# Mutating an antibody Fv against nitrogen regulatory protein P-II

A helical aspartate marks the site on our target, nitrogen regulatory protein P-II from Alteromonas. The starting antibody Fv meets it with a serine, a tyrosine and an arginine, all from one heavy-chain loop. Every structure and binding effect described here comes from computer prediction, not measurement.

Target sequence: MDKSQLLTLFIDKEMEADVVDCLIQFDGVSGFTVSTCFGFSRESVHLNKAEQVAGGRHMLKVEVIHSSEHAQGMLQSLKALNGRNAIRYTITPVFDEGHIVQKTL

Starting Fv: VH: QVQLVQSGAEVKKPGASVKVSCKAFGYTFTKRLIHWVRQAPGQGLEWVGWISPLYGRAKYAQKFQGRVTMTRDTSISTAYMELSRLRSDDTAVYYCARFPQGTGLAESGVWGQGTMVTVSS VL: DIQMTQSPSSVSASVGDRVTIACRASQDVDNFLNWYQQRPGKAPQLLIYAASTLQSGVPSRFSGSGSGTDFTLTINSLQPEDFATYYCQQGLHMTATFGGGTKLEIK

The two are predicted to dock like this:
Amino acid sequence: MDKSQLLTLFIDKEMEADVVDCLIQFDGVSGFTVSTCFGFSRESVHLNKAEQVAGGRHMLKVEVIHSSEHAQGMLQSLKALNGRNAIRYTITPVFDEGHIVQKTL
Amino acid sequence: QVQLVQSGAEVKKPGASVKVSCKAFGYTFTKRLIHWVRQAPGQGLEWVGWISPLYGRAKYAQKFQGRVTMTRDTSISTAYMELSRLRSDDTAVYYCARFPQGTGLAESGVWGQGTMVTVSS
Amino acid sequence: DIQMTQSPSSVSASVGDRVTIACRASQDVDNFLNWYQQRPGKAPQLLIYAASTLQSGVPSRFSGSGSGTDFTLTINSLQPEDFATYYCQQGLHMTATFGGGTKLEIK
Repeated sequence: MDKSQLLTLFIDKEMEADVVDCLIQFDGVSGFTVSTCFGFSRESVHLNKAEQVAGGRHMLKVEVIHSSEHAQGMLQSLKALNGRNAIRYTITPVFDEGHIVQKTL
Repeated sequence: QVQLVQSGAEVKKPGASVKVSCKAFGYTFTKRLIHWVRQAPGQGLEWVGWISPLYGRAKYAQKFQGRVTMTRDTSISTAYMELSRLRSDDTAVYYCARFPQGTGLAESGVWGQGTMVTVSS
Repeated sequence: DIQMTQSPSSVSASVGDRVTIACRASQDVDNFLNWYQQRPGKAPQLLIYAASTLQSGVPSRFSGSGSGTDFTLTINSLQPEDFATYYCQQGLHMTATFGGGTKLEIK
């Protein structure tokens, strides 16, 4: 039985459209969440001019709840994308997930 | 069954434009890139570019930048490629296609039947 | 840009022969490499994707191998319907570049 998992990606802002186009293609992913964040790394990364001034990277965090059967396919498809930096990702188990449907009246 | 069906052959004069259509069947049109590839008579395959039907984003091969425009109409599941300022060496069969992207999108790999575009004076 | 070099440009062979076709990428494309068959007057048809995975309905006499920069298409026991032009195609960075093609002709 496939289990729900959370794929979390940290991507440079310029990758947003390509990542979205890639992920929406998978059945079982009806949507995902994108949020802004600012990241720091101990290792050398390719910084643009603004990032060099700030000492870190303005990035996007992309969170995708998915069935475990799709995980490797999503990672493989993301591997084909072009970017300044590698995509940092994590996969974590999801204990429970769903939609809370409000009662209308 | 996944299928791409293209518009009919075109004969054009140098300097004109041509717009080729590609209608998609059997899948959710907005979920896959549509690539355009051409093949001049007796020649190999040459990539022209792609369109993302969801957002209408396009990417063009350098050779065609400034002369090609790719669009789509999601209400009729149709992609379009327009090539302007035609020259005789634009004479080719133009294909629309979906390409595989690693093993994650294994069911891709469908081509339209091709549209012959002849540019002659 | 990624350049794809295909060799040989043409091959003459007999039914029953084993034929190999090489494709080299100018930079590492991992396994993002596809093979197509094109018969005269027809659209290309996918044979192999992800370097070595056979597309559904393709005869098992076709096989692909390689990764990175060097790839090979092999046709074991050539059949009359296999006389066609073969193209490799890379799909890295959401672009597509085709090899120059290999025309397989009956000897």

Residues labelled heavy or light belong to the antibody, and numbering runs sequentially along each chain.

## Round 1: heavy R57->W and light H93->T

Heavy R57 lies against target A17 and forms salt bridges with D18 and D21. Light H93 touches target N82 and shares a backbone hydrogen bond with A80. Our model estimates that substituting tryptophan and threonine, respectively, greatly diminishes binding, so the start remains the running best.

The variant cannot be placed reliably on the target. A bulky, uncharged ring may suit the acidic patch poorly, but either mutation could be responsible.

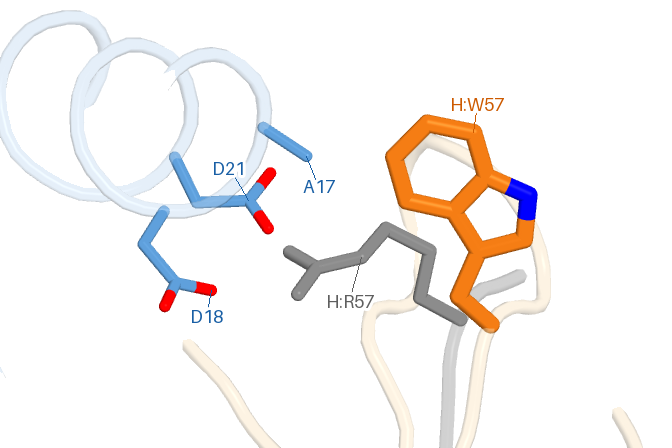
Heavy R57->W laid onto the earlier pose, with the old side chain gray, the new one orange, and target A17, D18 and D21 blue. Each close-up shows one of several predicted models, with close polar atoms joined by dashes; a bond that most other predictions lack is treated as absent in the text.

## Round 2: light D30->S

Light D30, in CDR-L1, pairs its negative charge with target K79. With serine here, predicted binding stays about level, and the running best is unchanged.

The serine only grazes target Q76, and the pose shifts. The heavy chain gains contacts with target A17, V20 and D21, while losing its I24 contact and hydrogen bonds to D21 and Q25. The salt bridge seems dispensable, perhaps because the new contacts compensate.

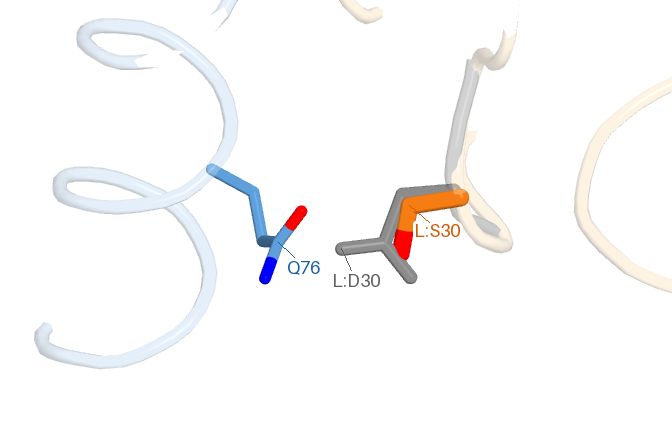
Light D30->S near target Q76, with the old binder laid onto the new pose.

## Round 3: heavy T30->E and light L92->I

Heavy T30, in CDR-H1, has no steady partner, while light L92, in CDR-L3, rests on target A80. For the binder carrying both mutations, predicted association is favored over the running best, and both are carried forward.

The glutamate brushes target I24, and the isoleucine still covers A80. Heavy R57 gains a hydrogen bond to the backbone of target A17, while heavy R32 and light N31 lose hydrogen bonds. A subtle reseating may explain the gain, which cannot be assigned to either mutation alone.

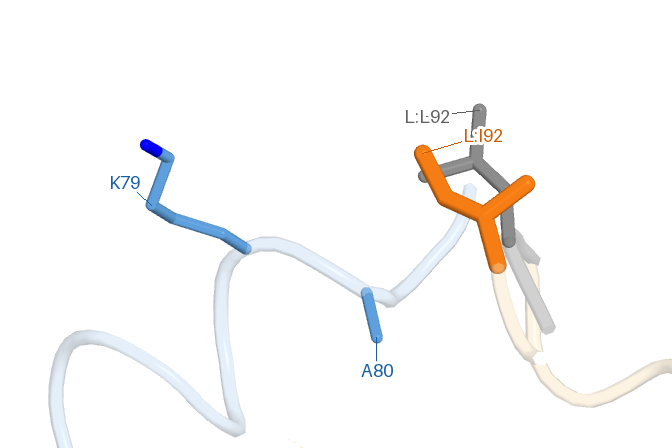
Light L92->I beside target K79 and A80.

## Round 4: heavy R57->H and heavy Q101->L

Heavy R57 engages target A17, D18 and D21. Heavy Q101, in CDR-H3, hydrogen-bonds to target S77 and touches A80. Our model suggests that the pair of mutations hardly affects recognition, and neither is kept.

Histidine still touches target A17 but makes no salt bridges. Leucine retains a backbone hydrogen bond to target S77 and settles against C22 and Q25. Its new packing may offset the lost charge pairing, or both effects may be small.

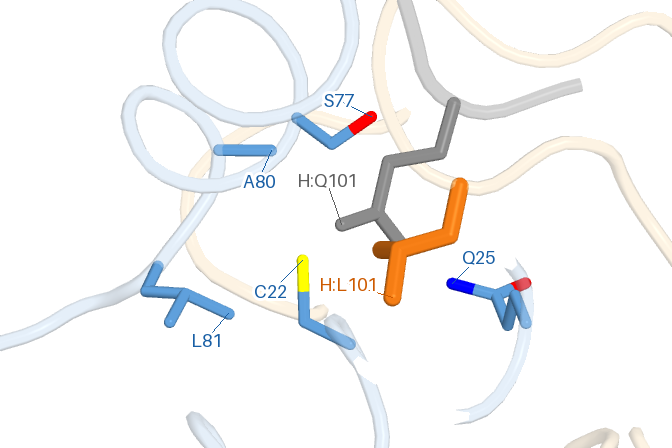
Heavy Q101->L among target C22, Q25, S77, A80 and L81.

## Round 5: heavy R57->F

Here heavy R57, the CDR-H2 partner of target D18 and D21, changes alone. Our model estimates that phenylalanine sharply diminishes binding, and arginine stays.

No dependable pose emerges. Phenylalanine offers the aspartates neither charge nor side-chain hydrogen bonds. Since the variant with smaller, polar histidine holds level, the likely problem goes beyond lost salt bridges to a large hydrophobic ring beside carboxylates.

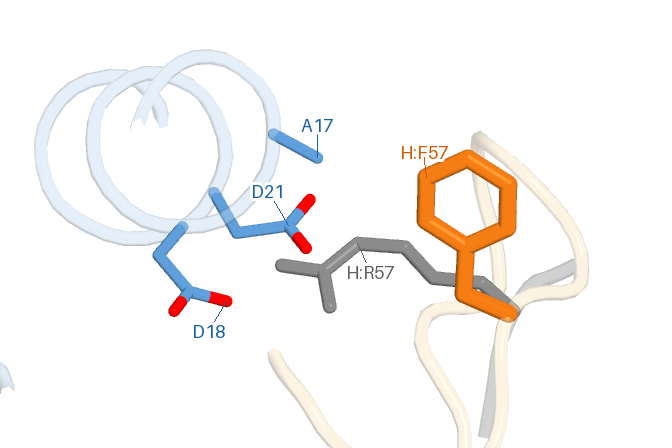
Heavy R57->F laid onto the earlier pose, with target A17, D18 and D21.

## Round 6: light H93->G

Light H93, in CDR-L3, leans on target N82 while its backbone bonds to that of A80. With glycine, predicted binding goes down, so histidine is retained.

The pose shifts, leaving glycine only faintly in touch with target Q25, S77 and A80. Heavy L33 and light M94 find new contacts, but the losses include the salt bridge from heavy K31 to target D27. The histidine side chain probably helps seat its loop.

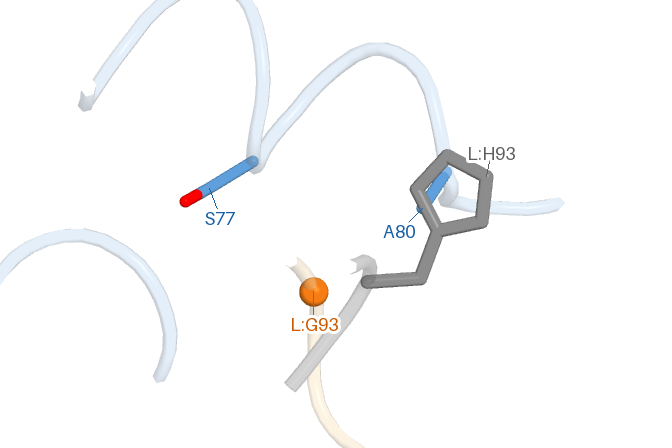
Light H93->G near target S77 and A80, with the old binder laid onto the new pose.

## Round 7: light D30->P

Proline now replaces light D30, the salt-bridge partner of target K79. For this binder, computed association is disfavored relative to the running best, which stands.

Proline lies against target Q76, and the Fv adopts a different pose. Serine gives up the same salt bridge at no clear cost, so proline's constraint on the loop backbone is the likelier cause.

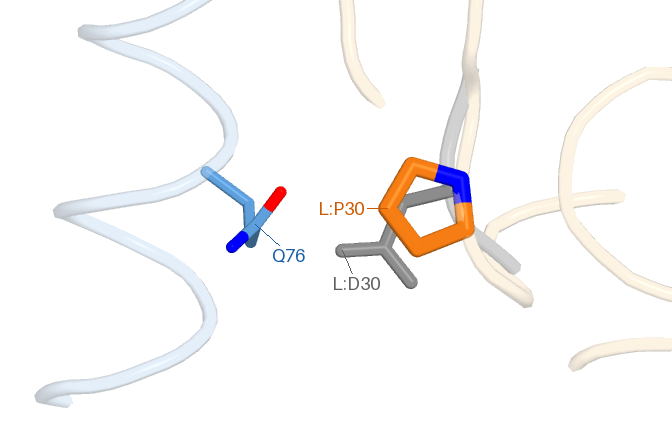
Light D30->P near target Q76, with the old binder laid onto the new pose.

## Round 8: heavy L54->F

Heavy L54, in CDR-H2, makes a hydrophobic contact with target I24. Our model suggests that phenylalanine enhances recognition, and this variant becomes the running best.

The ring reaches both target V20 and I24, which lie one helical turn apart. Covering more of this nonpolar strip plausibly outweighs the contact that heavy Q101 loses with target A80.

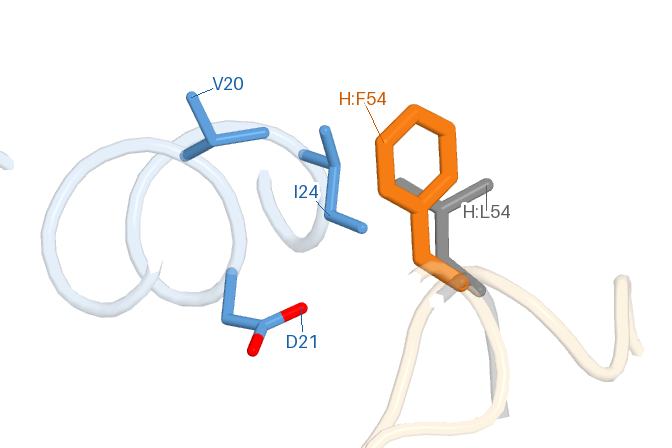
Heavy L54->F beside target V20, D21 and I24.

## Round 9: heavy K31->Y and light M94->T

Heavy K31 runs along target I24 and forms a salt bridge with D27, while light M94 touches target D18 and L81. Our model estimates that the two mutations greatly diminish binding, and both are dropped.

Tyrosine keeps the contact with target I24 but cannot replace the charge. The shorter threonine scarcely reaches target A80 and L81. The lost salt bridge, the lost packing or both could account for the fall.

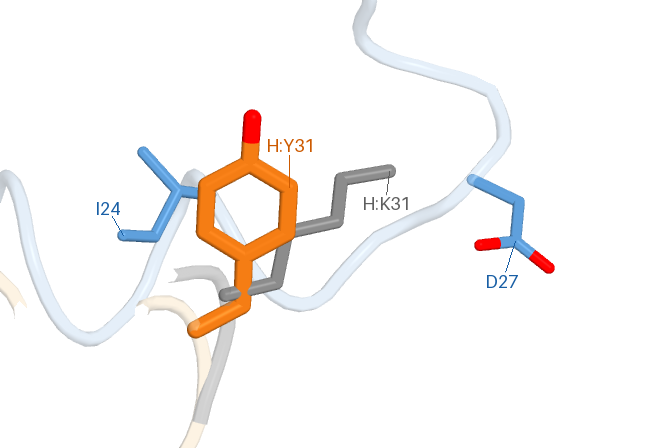
Heavy K31->Y beside target I24 and D27.

## Round 10: heavy L105->H

Heavy L105, in CDR-H3, sits against target Q25 and F26. With histidine, predicted binding essentially stays put, and the running best keeps leucine.

Histidine holds the contact with target Q25 and loses F26, which suggests that touching F26 contributes little.

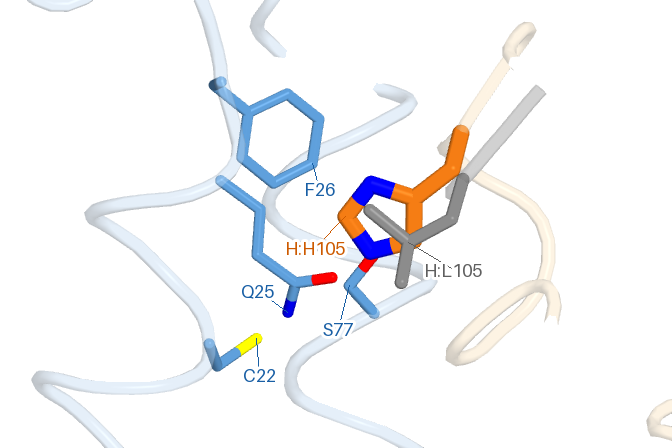
Heavy L105->H near target C22, Q25, F26 and S77.

## Round 11: heavy F54->M and light G91->D

Heavy F54 spans target V20 and I24, while light G91 just skims target A80. For the binder carrying methionine and aspartate at these positions, predicted association is strongly disfavored, and the running best stands.

Methionine reaches only target I24, aspartate makes little contact with A80, and heavy Q101 loses its backbone hydrogen bond to target S77. Reduced hydrophobic cover and an unpaired charge near the interface are both plausible costs, which this round cannot separate.

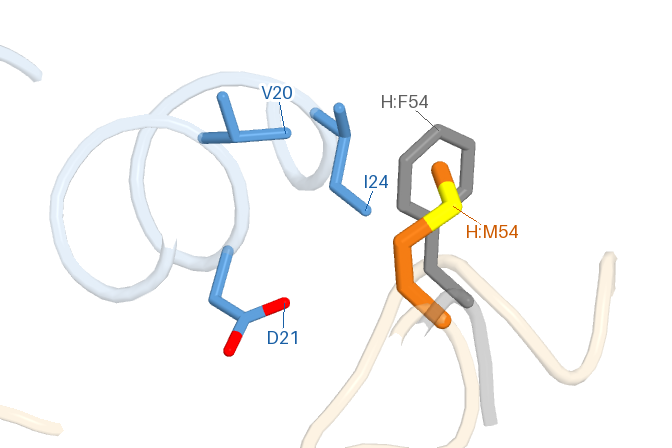
Heavy F54->M beside target V20, D21 and I24.

## Round 12: heavy Q101->P

In the running best, heavy Q101 hydrogen-bonds to target Q25 and, through its backbone, to S77. Our model suggests that proline leaves recognition much the same, so glutamine remains.

Proline gives up both bonds and rests against target Q25. Packing can apparently stand in for polar contacts here, consistent with the leucine variant in round 4.

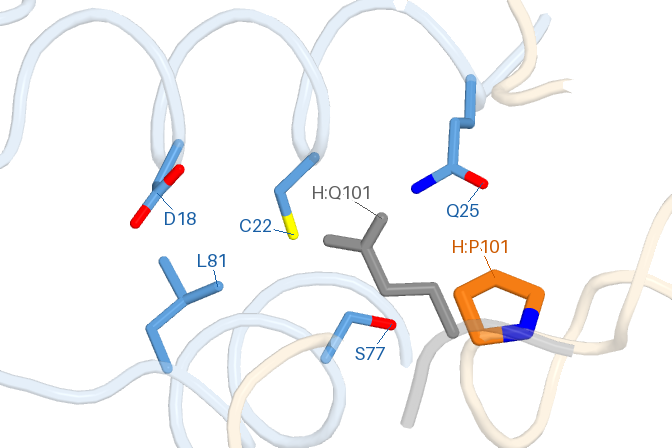
Heavy Q101->P among target D18, C22, Q25, S77 and L81.

## Round 13: heavy Y55->I

Heavy Y55, in CDR-H2, lies across target A17, V20 and D21. Our model estimates that isoleucine diminishes binding, and tyrosine is kept.

Isoleucine touches the same residues, so its own contacts do not explain the drop. Elsewhere, light D30 gains packing with target K79, but heavy K31 loses its salt bridge to target D27. The broad ring may help position the heavy chain along the helix.

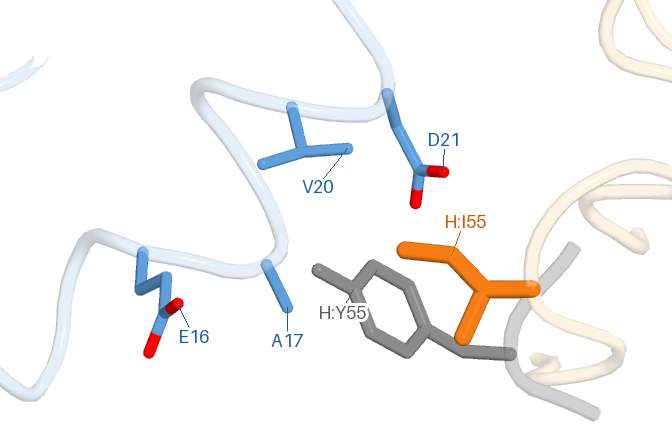
Heavy Y55->I beside target E16, A17, V20 and D21.

## Round 14: heavy S52->N and light F32->P

Heavy S52 hydrogen-bonds to target D21, and light F32 covers target K79 and A80. With both mutations, predicted binding falls steeply, and neither is carried forward.

The modelled pose is too uncertain to show new contacts. Asparagine may crowd a space suited to serine, while proline removes an aromatic surface and may distort CDR-L1. Either could be enough.

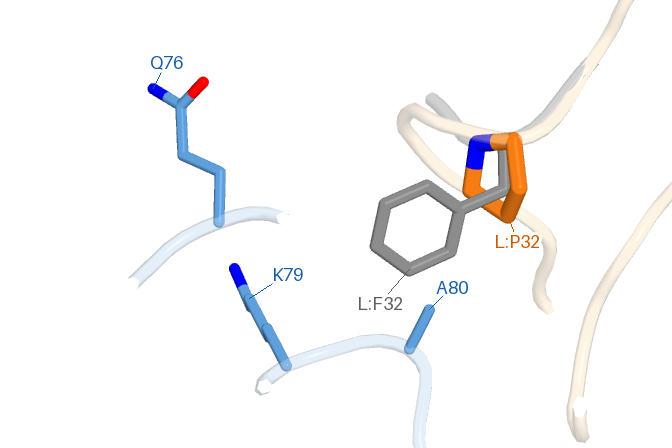
Light F32->P laid onto the earlier pose, with target Q76, K79 and A80.

## Round 15: light H93->G alongside heavy F54

Light H93 still contacts target A80 and N82, now in a binder carrying heavy F54. With glycine in this background, predicted association is disfavored relative to the running best, and histidine stays.

This time the backbone bond to target A80 survives, and the light chain gains contacts with target Q76 and C22. Both glycine variants lack the contact with target N82, pointing to that loss, or added loop flexibility, as the likely cost.

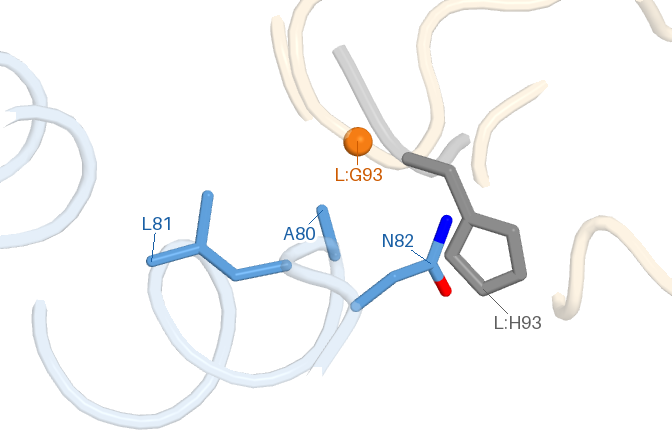
Light H93->G beside target A80, L81 and N82.

## Round 16: heavy R32->N

Heavy R32, in CDR-H1, presses against target Q25 and hydrogen-bonds to it. Our model suggests that asparagine enhances recognition, and the mutation is kept.

Asparagine hardly reaches target Q25, so the contacts do not explain the gain. Possibly, confining a long, charged arginine costs more than its hydrogen bond returns.

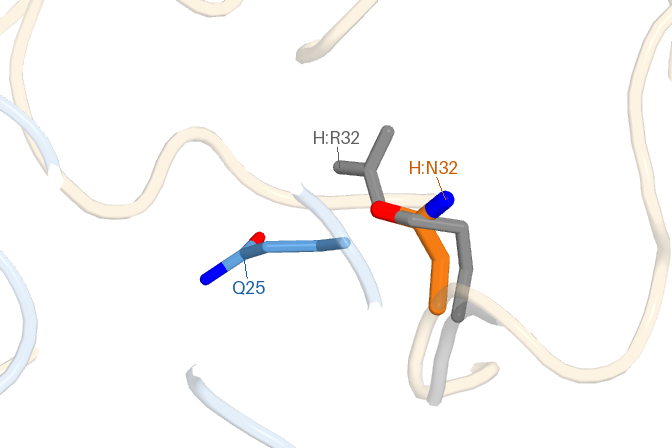
Heavy R32->N beside target Q25.

## Heavy T30->E, R32->N and L54->F with light L92->I

The overall best design combines these mutations. It is predicted to bind far better than the start, though confidence in its modelled interface is only moderate.

Final Fv: VH: QVQLVQSGAEVKKPGASVKVSCKAFGYTFEKNLIHWVRQAPGQGLEWVGWISPFYGRAKYAQKFQGRVTMTRDTSISTAYMELSRLRSDDTAVYYCARFPQGTGLAESGVWGQGTMVTVSS VL: DIQMTQSPSSVSASVGDRVTIACRASQDVDNFLNWYQQRPGKAPQLLIYAASTLQSGVPSRFSGSGSGTDFTLTINSLQPEDFATYYCQQGIHMTATFGGGTKLEIK

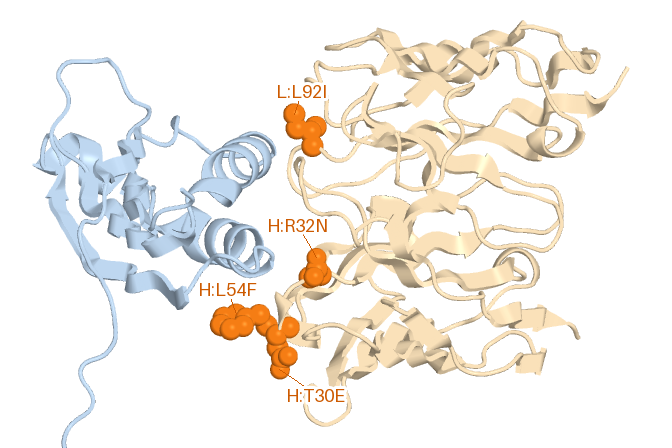
The whole final complex, with the target pale blue, the binder pale orange, and side chains that differ from the start as orange spheres.

## What the predictions favor

Along the target helix bearing D21, the predictions favor polar partners for the acids and aromatic cover for the nonpolar residues. Heavy R57 pairs with target D18 and D21, small heavy S52 adds a hydrogen bond, and heavy K31 meets target D27 just past the helix. Rings at heavy 54 and 55 cover target A17, V20 and I24, and fare better than the aliphatic alternatives tried.

Around target K79 to N82, the favored design keeps hydrophobic light F32, I92 and M94, with histidine at light 93. The evidence for those hydrophobic residues, and for heavy K31 and S52, is less direct because they change only in paired mutations. Asparagine is preferred to arginine at heavy 32, while heavy 101 and 105 tolerate the changes tried.

The predictions argue against large hydrophobic rings at heavy 57, glycine at light 93 and proline at light 30. More tentatively, they also disfavor proline at light 32 and an acid at light 91.